# Side-chain replacements in a minibinder against a GRAM domain-containing protein

The target was a GRAM domain-containing protein from an Acidobacteriota bacterium.

Target sequence, possibly a single domain of the protein: MLFLILKTVMQAVGDSMGSMIAVEFPEGEVLMQEPKTTFMGQKSNELAQASEDGGLVLTRDGLHFVPSSSGMSLTIPVDRISNLSTPRRFLGKSKTFELLQVDFKSEDGIDDSAAFTVSNPKSWLQAIQSVMG

Starting binder sequence: NLPFSEIFDFIRDLFNILPLLAAFNALVEEVVRRRRKRKKGGKGKEEEEEEELTEEVKALFRPIRYKQRRLKRFIRRFLA

Predicted starting complex, target first:
């Protein structure tokens, strides 16, 4: 009995980020999504220096991070993206795999950066570049 | 030996997450259903009601993900 409940719960919770993305973004807007991503922080935001789990969504308007918990969402409009890279290190945090790093201008024109774990960083990089035009 | 408090918390989270998931899924379905209906004959008032439902979905999402995190931690520590 507990095993069946646990299996059902873990499956339903695994689907919940996809459901949240479907609520946040209208049908057809999502060009690429990563329901299981880790946000590695944002260079300019002291409150966003700790890693946080969530989902990453690409639309024609930009790149959107949807937090799993009470963390802060992040939206990077495509017209403010200045560079893309796939480093193994961000904000003093290192991984054995490549991350997706996005460099961008804030609304105030200040240089900023954010990074995310994704299953295929090069595919994400190519998808974002195609939207950038 | 596992401490009783950790076992109790795991079982509590496992059973308490179920009604949250049911409410979350029902609200998600309602938002999607209303959005499709609105496209055929959308109105501003219906858009406001959809936005209120969306905020309810977000409010349920947080405790679901919090309980998931606790369940994963227990599984990783004691079952994996």

All structures, and every verdict on whether a replacement strengthened, weakened or preserved binding, were computed rather than measured.

## V28H

Val28, in the binder's first helix, rested against target Ser19 and Val23. Replacing it with histidine was predicted to impair binding severely, so the starting design remained the running best.

His28 reached the same target residues, but binder Val57, on the second helix, lost contact with target Met20. A plausible reading is that the imidazole ring was too bulky for a space suited to valine and disturbed the packing nearby.

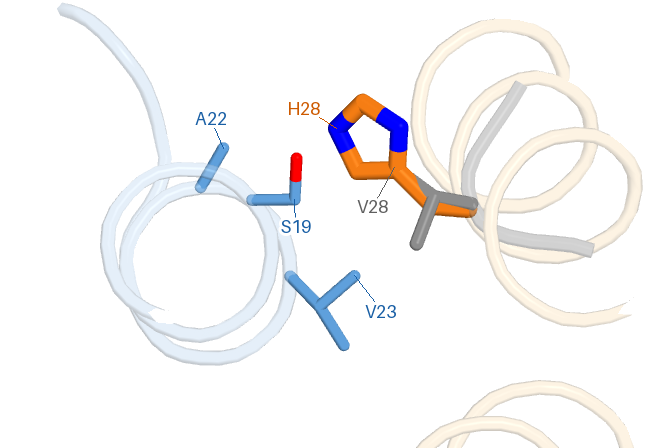
V28H beside target Ser19, Ala22 and Val23, with the old side chain in gray, the new one in orange and target residues in blue. Each close-up shows one of several predicted models, with close polar atoms joined by dashes; the description keeps to bonds found in a majority of the models.

## K58R

On the binder's second helix, Lys58 touched target Met20 and formed a salt bridge with target Glu24. With arginine here, the design was more likely to bind, by the model, and K58R was carried forward.

Arg58 kept the salt bridge and gave up the Met20 contact. Arginine's flat guanidinium group can meet a carboxylate with favorable hydrogen-bond geometry, so a better pairing with Glu24 may have outweighed the lost packing.

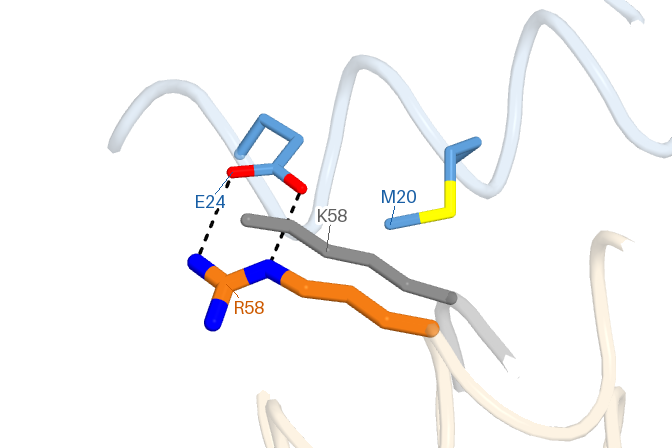
K58R with target Met20 and Glu24.

## R58Y

This variant exchanged the newly installed Arg58, the partner of target Glu24, for tyrosine. The replacement was expected to hurt badly, and arginine stayed.

Tyr58 lay against target Met20 and Glu24 but had no charge with which to form a salt bridge. Farther away, binder Leu14 gained contact with target Leu2, while binder Phe10 lost target Leu6. Taken together, lysine, arginine and tyrosine suggested that charge pairing mattered more here than covering Met20.

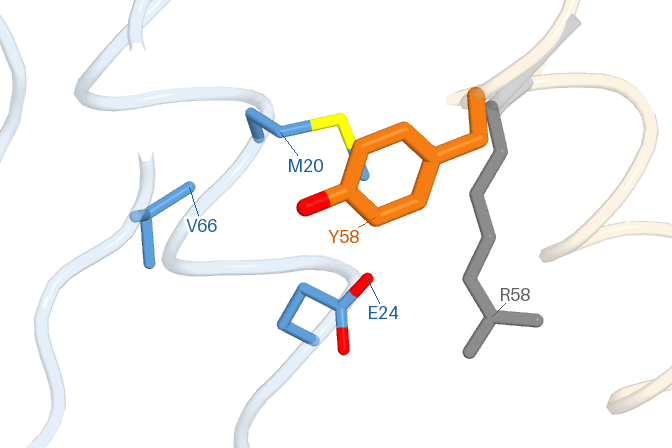
R58Y with target Met20, Glu24 and Val66.

## F24L

The ring of binder Phe24, in the first helix, lay across target Ser16 and Ser19. Leucine in its place made the variant far less likely to bind than the running best, by the model, and was not kept.

Leu24 only grazed Ser16 and no longer reached Ser19. Target Met20 also traded its contact with binder Val57 for one with binder Arg58. Small serines project little from a helix, so it probably took a large, flat side chain to cover this stretch.

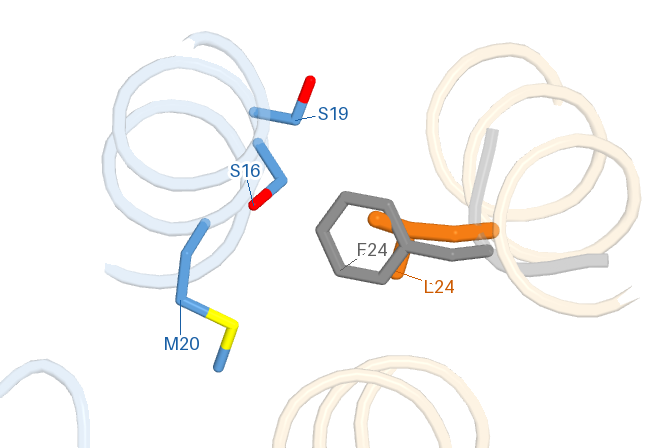
F24L with target Ser16, Ser19 and Met20.

## F10L

Earlier in the binder's first helix, Phe10 contacted target Leu6. Changing it to leucine was predicted to leave binding about the same, and the running best kept phenylalanine.

Leu10 made no consistent contact with the target. The ring's contact with Leu6 therefore seemed dispensable, at least when another hydrophobic residue took its place. The same chemical exchange had thus fared very differently at positions 10 and 24.

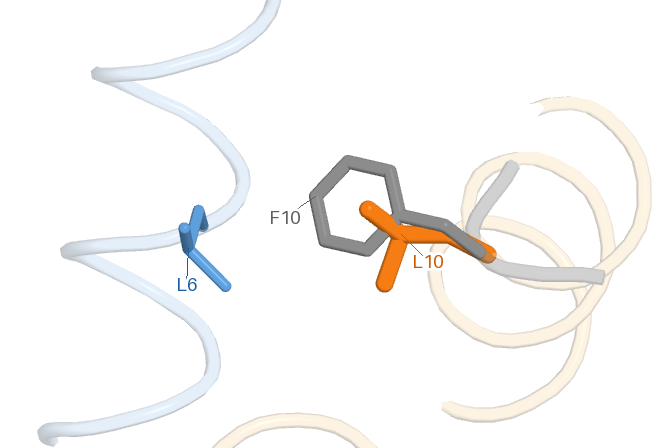
F10L with target Leu6.

## F10R

Binder Phe10, still next to target Leu6, was then replaced with arginine. This was expected to hurt, and the variant was set aside.

Arg10 found no lasting partner on the target, and binder Leu71 lost a contact with target Met10 that was present in the running best. Since leucine had given up Leu6 without a clear penalty, the likelier problem was a charged group near the target's hydrophobic N-terminal stretch.

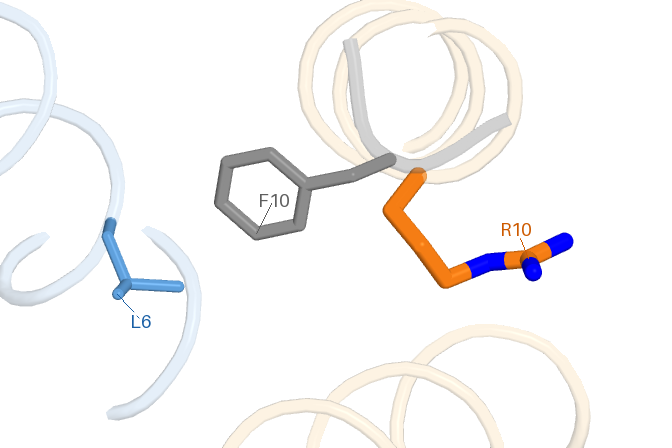
F10R with target Leu6.

## I75F

Near the end of the binder's second helix, Ile75 touched target Leu6 and Met10 in the running best. Phenylalanine at this position was predicted to impair binding, so isoleucine was retained.

Phe75 held on to Leu6 but not Met10. The contacts of binder Phe10 with target Leu6 and of binder Leu71 with target Met10 disappeared too. The rigid ring may have fitted this cluster poorly and displaced its neighbors, despite being suitably hydrophobic.

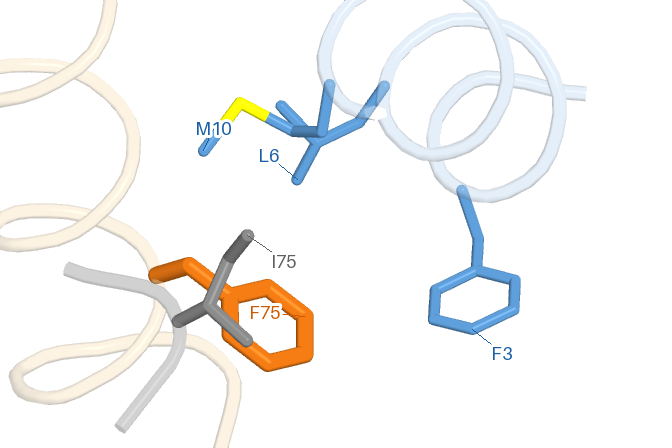
I75F with target Phe3, Leu6 and Met10.

## T54K

Binder Thr54, in the second helix, sat against target Val23. A lysine there was expected to help, and the design carrying K58R+T54K became the running best.

Lys54 still touched Val23, and the only gain was a distant contact between binder Leu14 and target Leu2. These contacts did not clearly explain the result. Lysine favors helices more than threonine does, and its charge may have suited nearby target Glu24, although no salt bridge between them appeared.

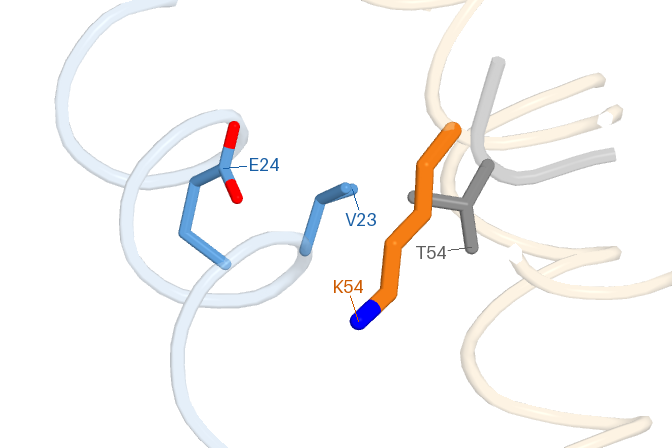
T54K with target Val23 and Glu24.

## V28T

Back on the first helix, binder Val28, which contacted target Ser19 and Val23, was changed to threonine. By the model, the variant was about as likely to bind as the running best, and it was not adopted.

Thr28 preserved those contacts, and binder Phe24 additionally reached target Met20. Threonine has nearly the shape of valine, with a hydroxyl in place of a methyl. Set beside the histidine result, this suggested that size mattered more here than strict hydrophobicity.

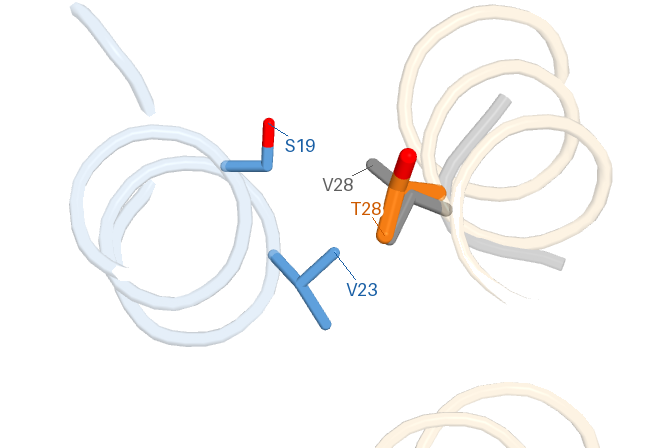
V28T with target Ser19 and Val23.

## R65M

Arg65, in the binder's second helix, hydrogen-bonded to the backbone of target Val13 and to target Ser16 and Ser68, and also leaned against Ser68. Methionine was expected neither to help nor to hurt, so arginine stayed.

Met65 kept only the packing against Ser68, which lies in a target loop. The hydrogen bonds apparently brought little net benefit, perhaps because polar groups must give up bonds to water in order to form them.

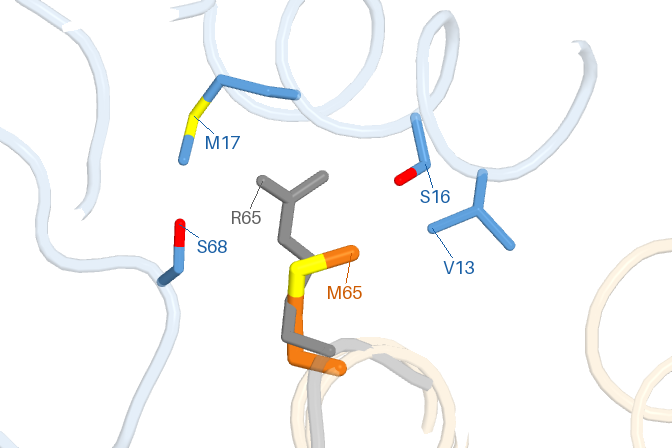
R65M with target Val13, Ser16, Met17 and Ser68.

## F10K

This variant put lysine in place of binder Phe10, the first-helix neighbor of target Leu6. It was predicted to impair binding and was dropped.

Lys10 did not settle against the target. Binder Leu14 lost target Leu2 and Ile5, and binder Phe15 also lost Ile5, though binder Gln68 gained target Met10. With arginine and lysine both unfavorable and leucine tolerated, positive charge at this position seemed to unsettle the hydrophobic end of the interface.

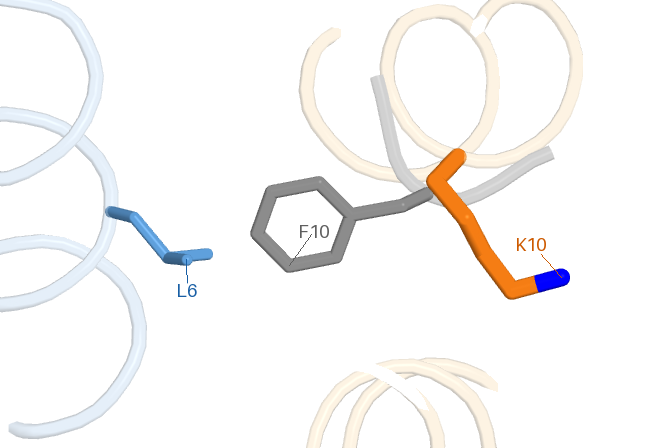
F10K with target Leu6.

## I64Y

Binder Ile64, on the second helix, made a hydrophobic contact with target Val13. The model rated a tyrosine variant much less likely to bind, leaving the running best unchanged.

Tyr64 met target Ser16 instead of Val13. Binder Phe10, Leu14 and Phe15 also lost their respective contacts with target Leu6, Leu2 and Ile5. The long ring probably could not occupy isoleucine's space and shifted the way the binder lay along the target helix.

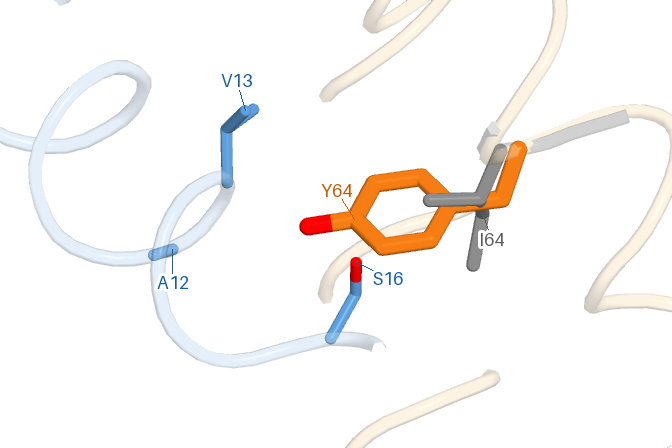
I64Y with target Ala12, Val13 and Ser16.

## R62H

Arg62, in the binder's second helix, had no persistent contact with the target. Its replacement with histidine was predicted to preserve binding at about the same level and was not carried forward.

His62 hydrogen-bonded to the backbone of target Ser68 and Ser69 and touched target Ser69 and Ser70. The cost of ordering and dehydrating this serine-rich loop may have cancelled whatever the new contacts offered.

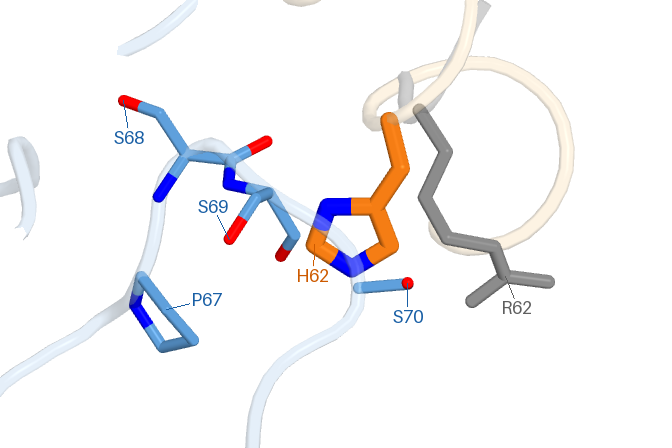
R62H with target Pro67, Ser68, Ser69 and Ser70.

## S5A

Binder Ser5 lay near the start of the first helix, without a regular target partner. Alanine there was expected to make little difference, and serine was retained.

Ala5 likewise stayed clear of the target. Alanine generally favors helices, but any such benefit at this site was apparently too small to show.

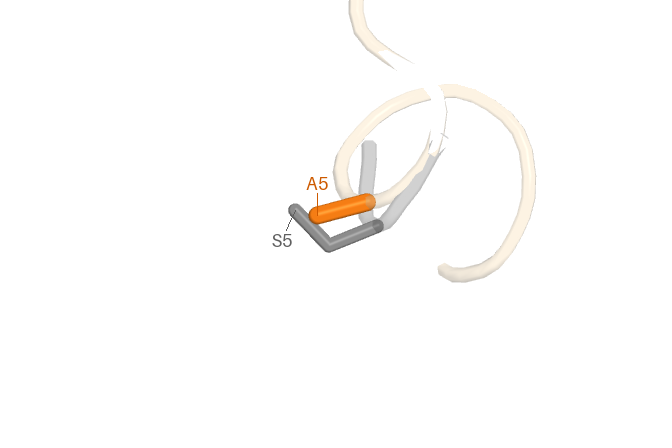
S5A, with no target residue close enough to be drawn.

## F61L

From the second helix, binder Phe61 spanned Ser16, Met17 and Met20 on the target helix and Ser68 on the target loop. Shrinking it to leucine was predicted to impair binding, so the ring stayed.

Leu61 retained Met20 and Ser68 but lost Ser16 and Met17. Binder Arg65 also lost its hydrogen bonds to target Ser68 and the Val13 backbone. Because R65M had shed those bonds without a clear cost, the reduced packing at position 61 was the more likely cause.

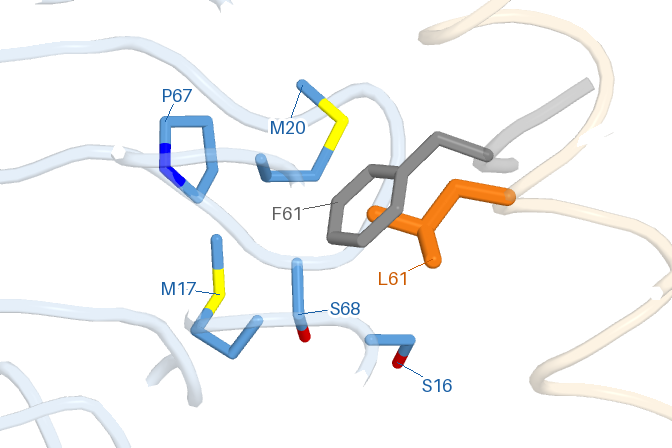
F61L with target Ser16, Met17, Met20, Pro67 and Ser68.

## R65H

Second-helix binder Arg65, with its hydrogen bonds to target Val13, Ser16 and Ser68, was changed to histidine. By the model, binding was about as likely as before, and the running best stood.

His65 touched Val13 and Ser68 and kept a hydrogen bond to Ser16. Target Met10 switched partners from binder Lys72 to binder Gln68. As with methionine, the result implied that arginine's full hydrogen-bond network was optional.

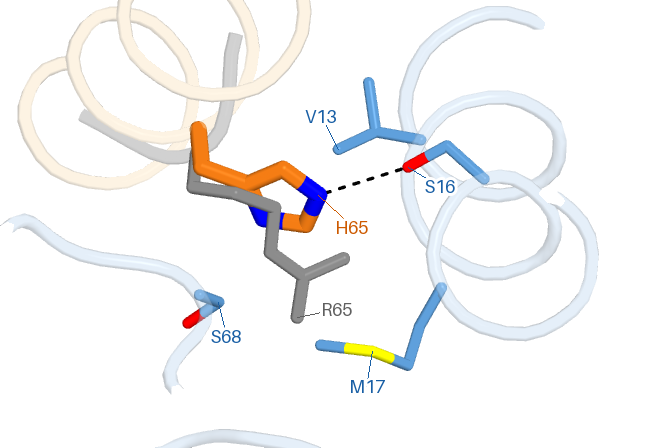
R65H with target Val13, Ser16, Met17 and Ser68.

## V57L

Val57, on the binder's second helix, nestled against target Met20 and Val23. Lengthening it to leucine was expected to hurt greatly, and valine was kept.

Leu57 contacted only Val23, while binder Phe24 picked up Met20. Leucine is just a carbon larger than valine but branches farther from the backbone, which may have been enough to spoil a close fit.

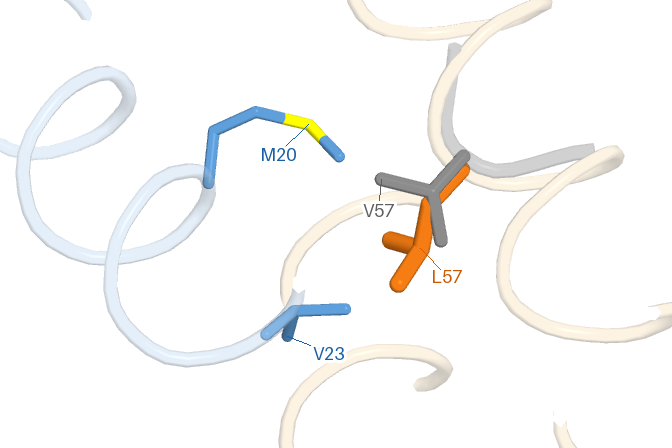
V57L with target Met20 and Val23.

## The final design: T54K+K58R

The best design overall carried T54K+K58R, which together were predicted to improve binding greatly over the start. Its interface was modelled with confidence, though whether it really binds is unknown.

Final binder sequence: NLPFSEIFDFIRDLFNILPLLAAFNALVEEVVRRRRKRKKGGKGKEEEEEEELKEEVRALFRPIRYKQRRLKRFIRRFLA

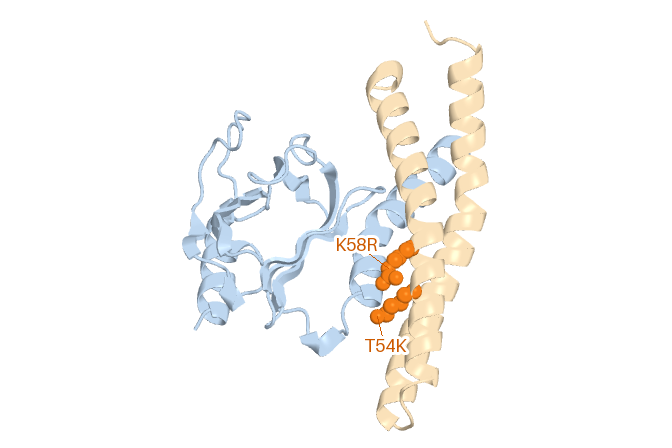
The whole final complex, with the target in pale blue, the binder in pale orange and the T54K+K58R side chains as orange spheres.

## What this target wants from a binder

The predictions favored a pair of helices fitted closely along the target's largely hydrophobic N-terminal helical stretch. In the middle, they preferred phenylalanine to leucine at binder positions 24 and 61, covering the target from Ser16 to Met20. Around those rings they favored compact, beta-branched side chains: valine or threonine at 28, valine at 57, and isoleucine at 64 and 75. Binder Leu14, Ile17, Leu18 and Leu21 extended the hydrophobic face, and binder Arg35 and Arg36 added polar contacts, but none of these was varied.

Near target Val23 and Glu24, the model favored long, positively charged residues, with arginine at binder position 58 for the salt bridge and lysine at 54. At binder position 10, near target Leu6, it preferred a hydrophobic residue. Binder positions 5, 62 and 65 tolerated the replacements tried, and gaining or losing hydrogen bonds to the target's serine loop made little predicted difference.

By these predictions, the changes to avoid were extra bulk at binder positions 28, 57, 64 and 75, loss of the rings at 24 and 61, positive charge at 10, and loss of the salt bridge to target Glu24.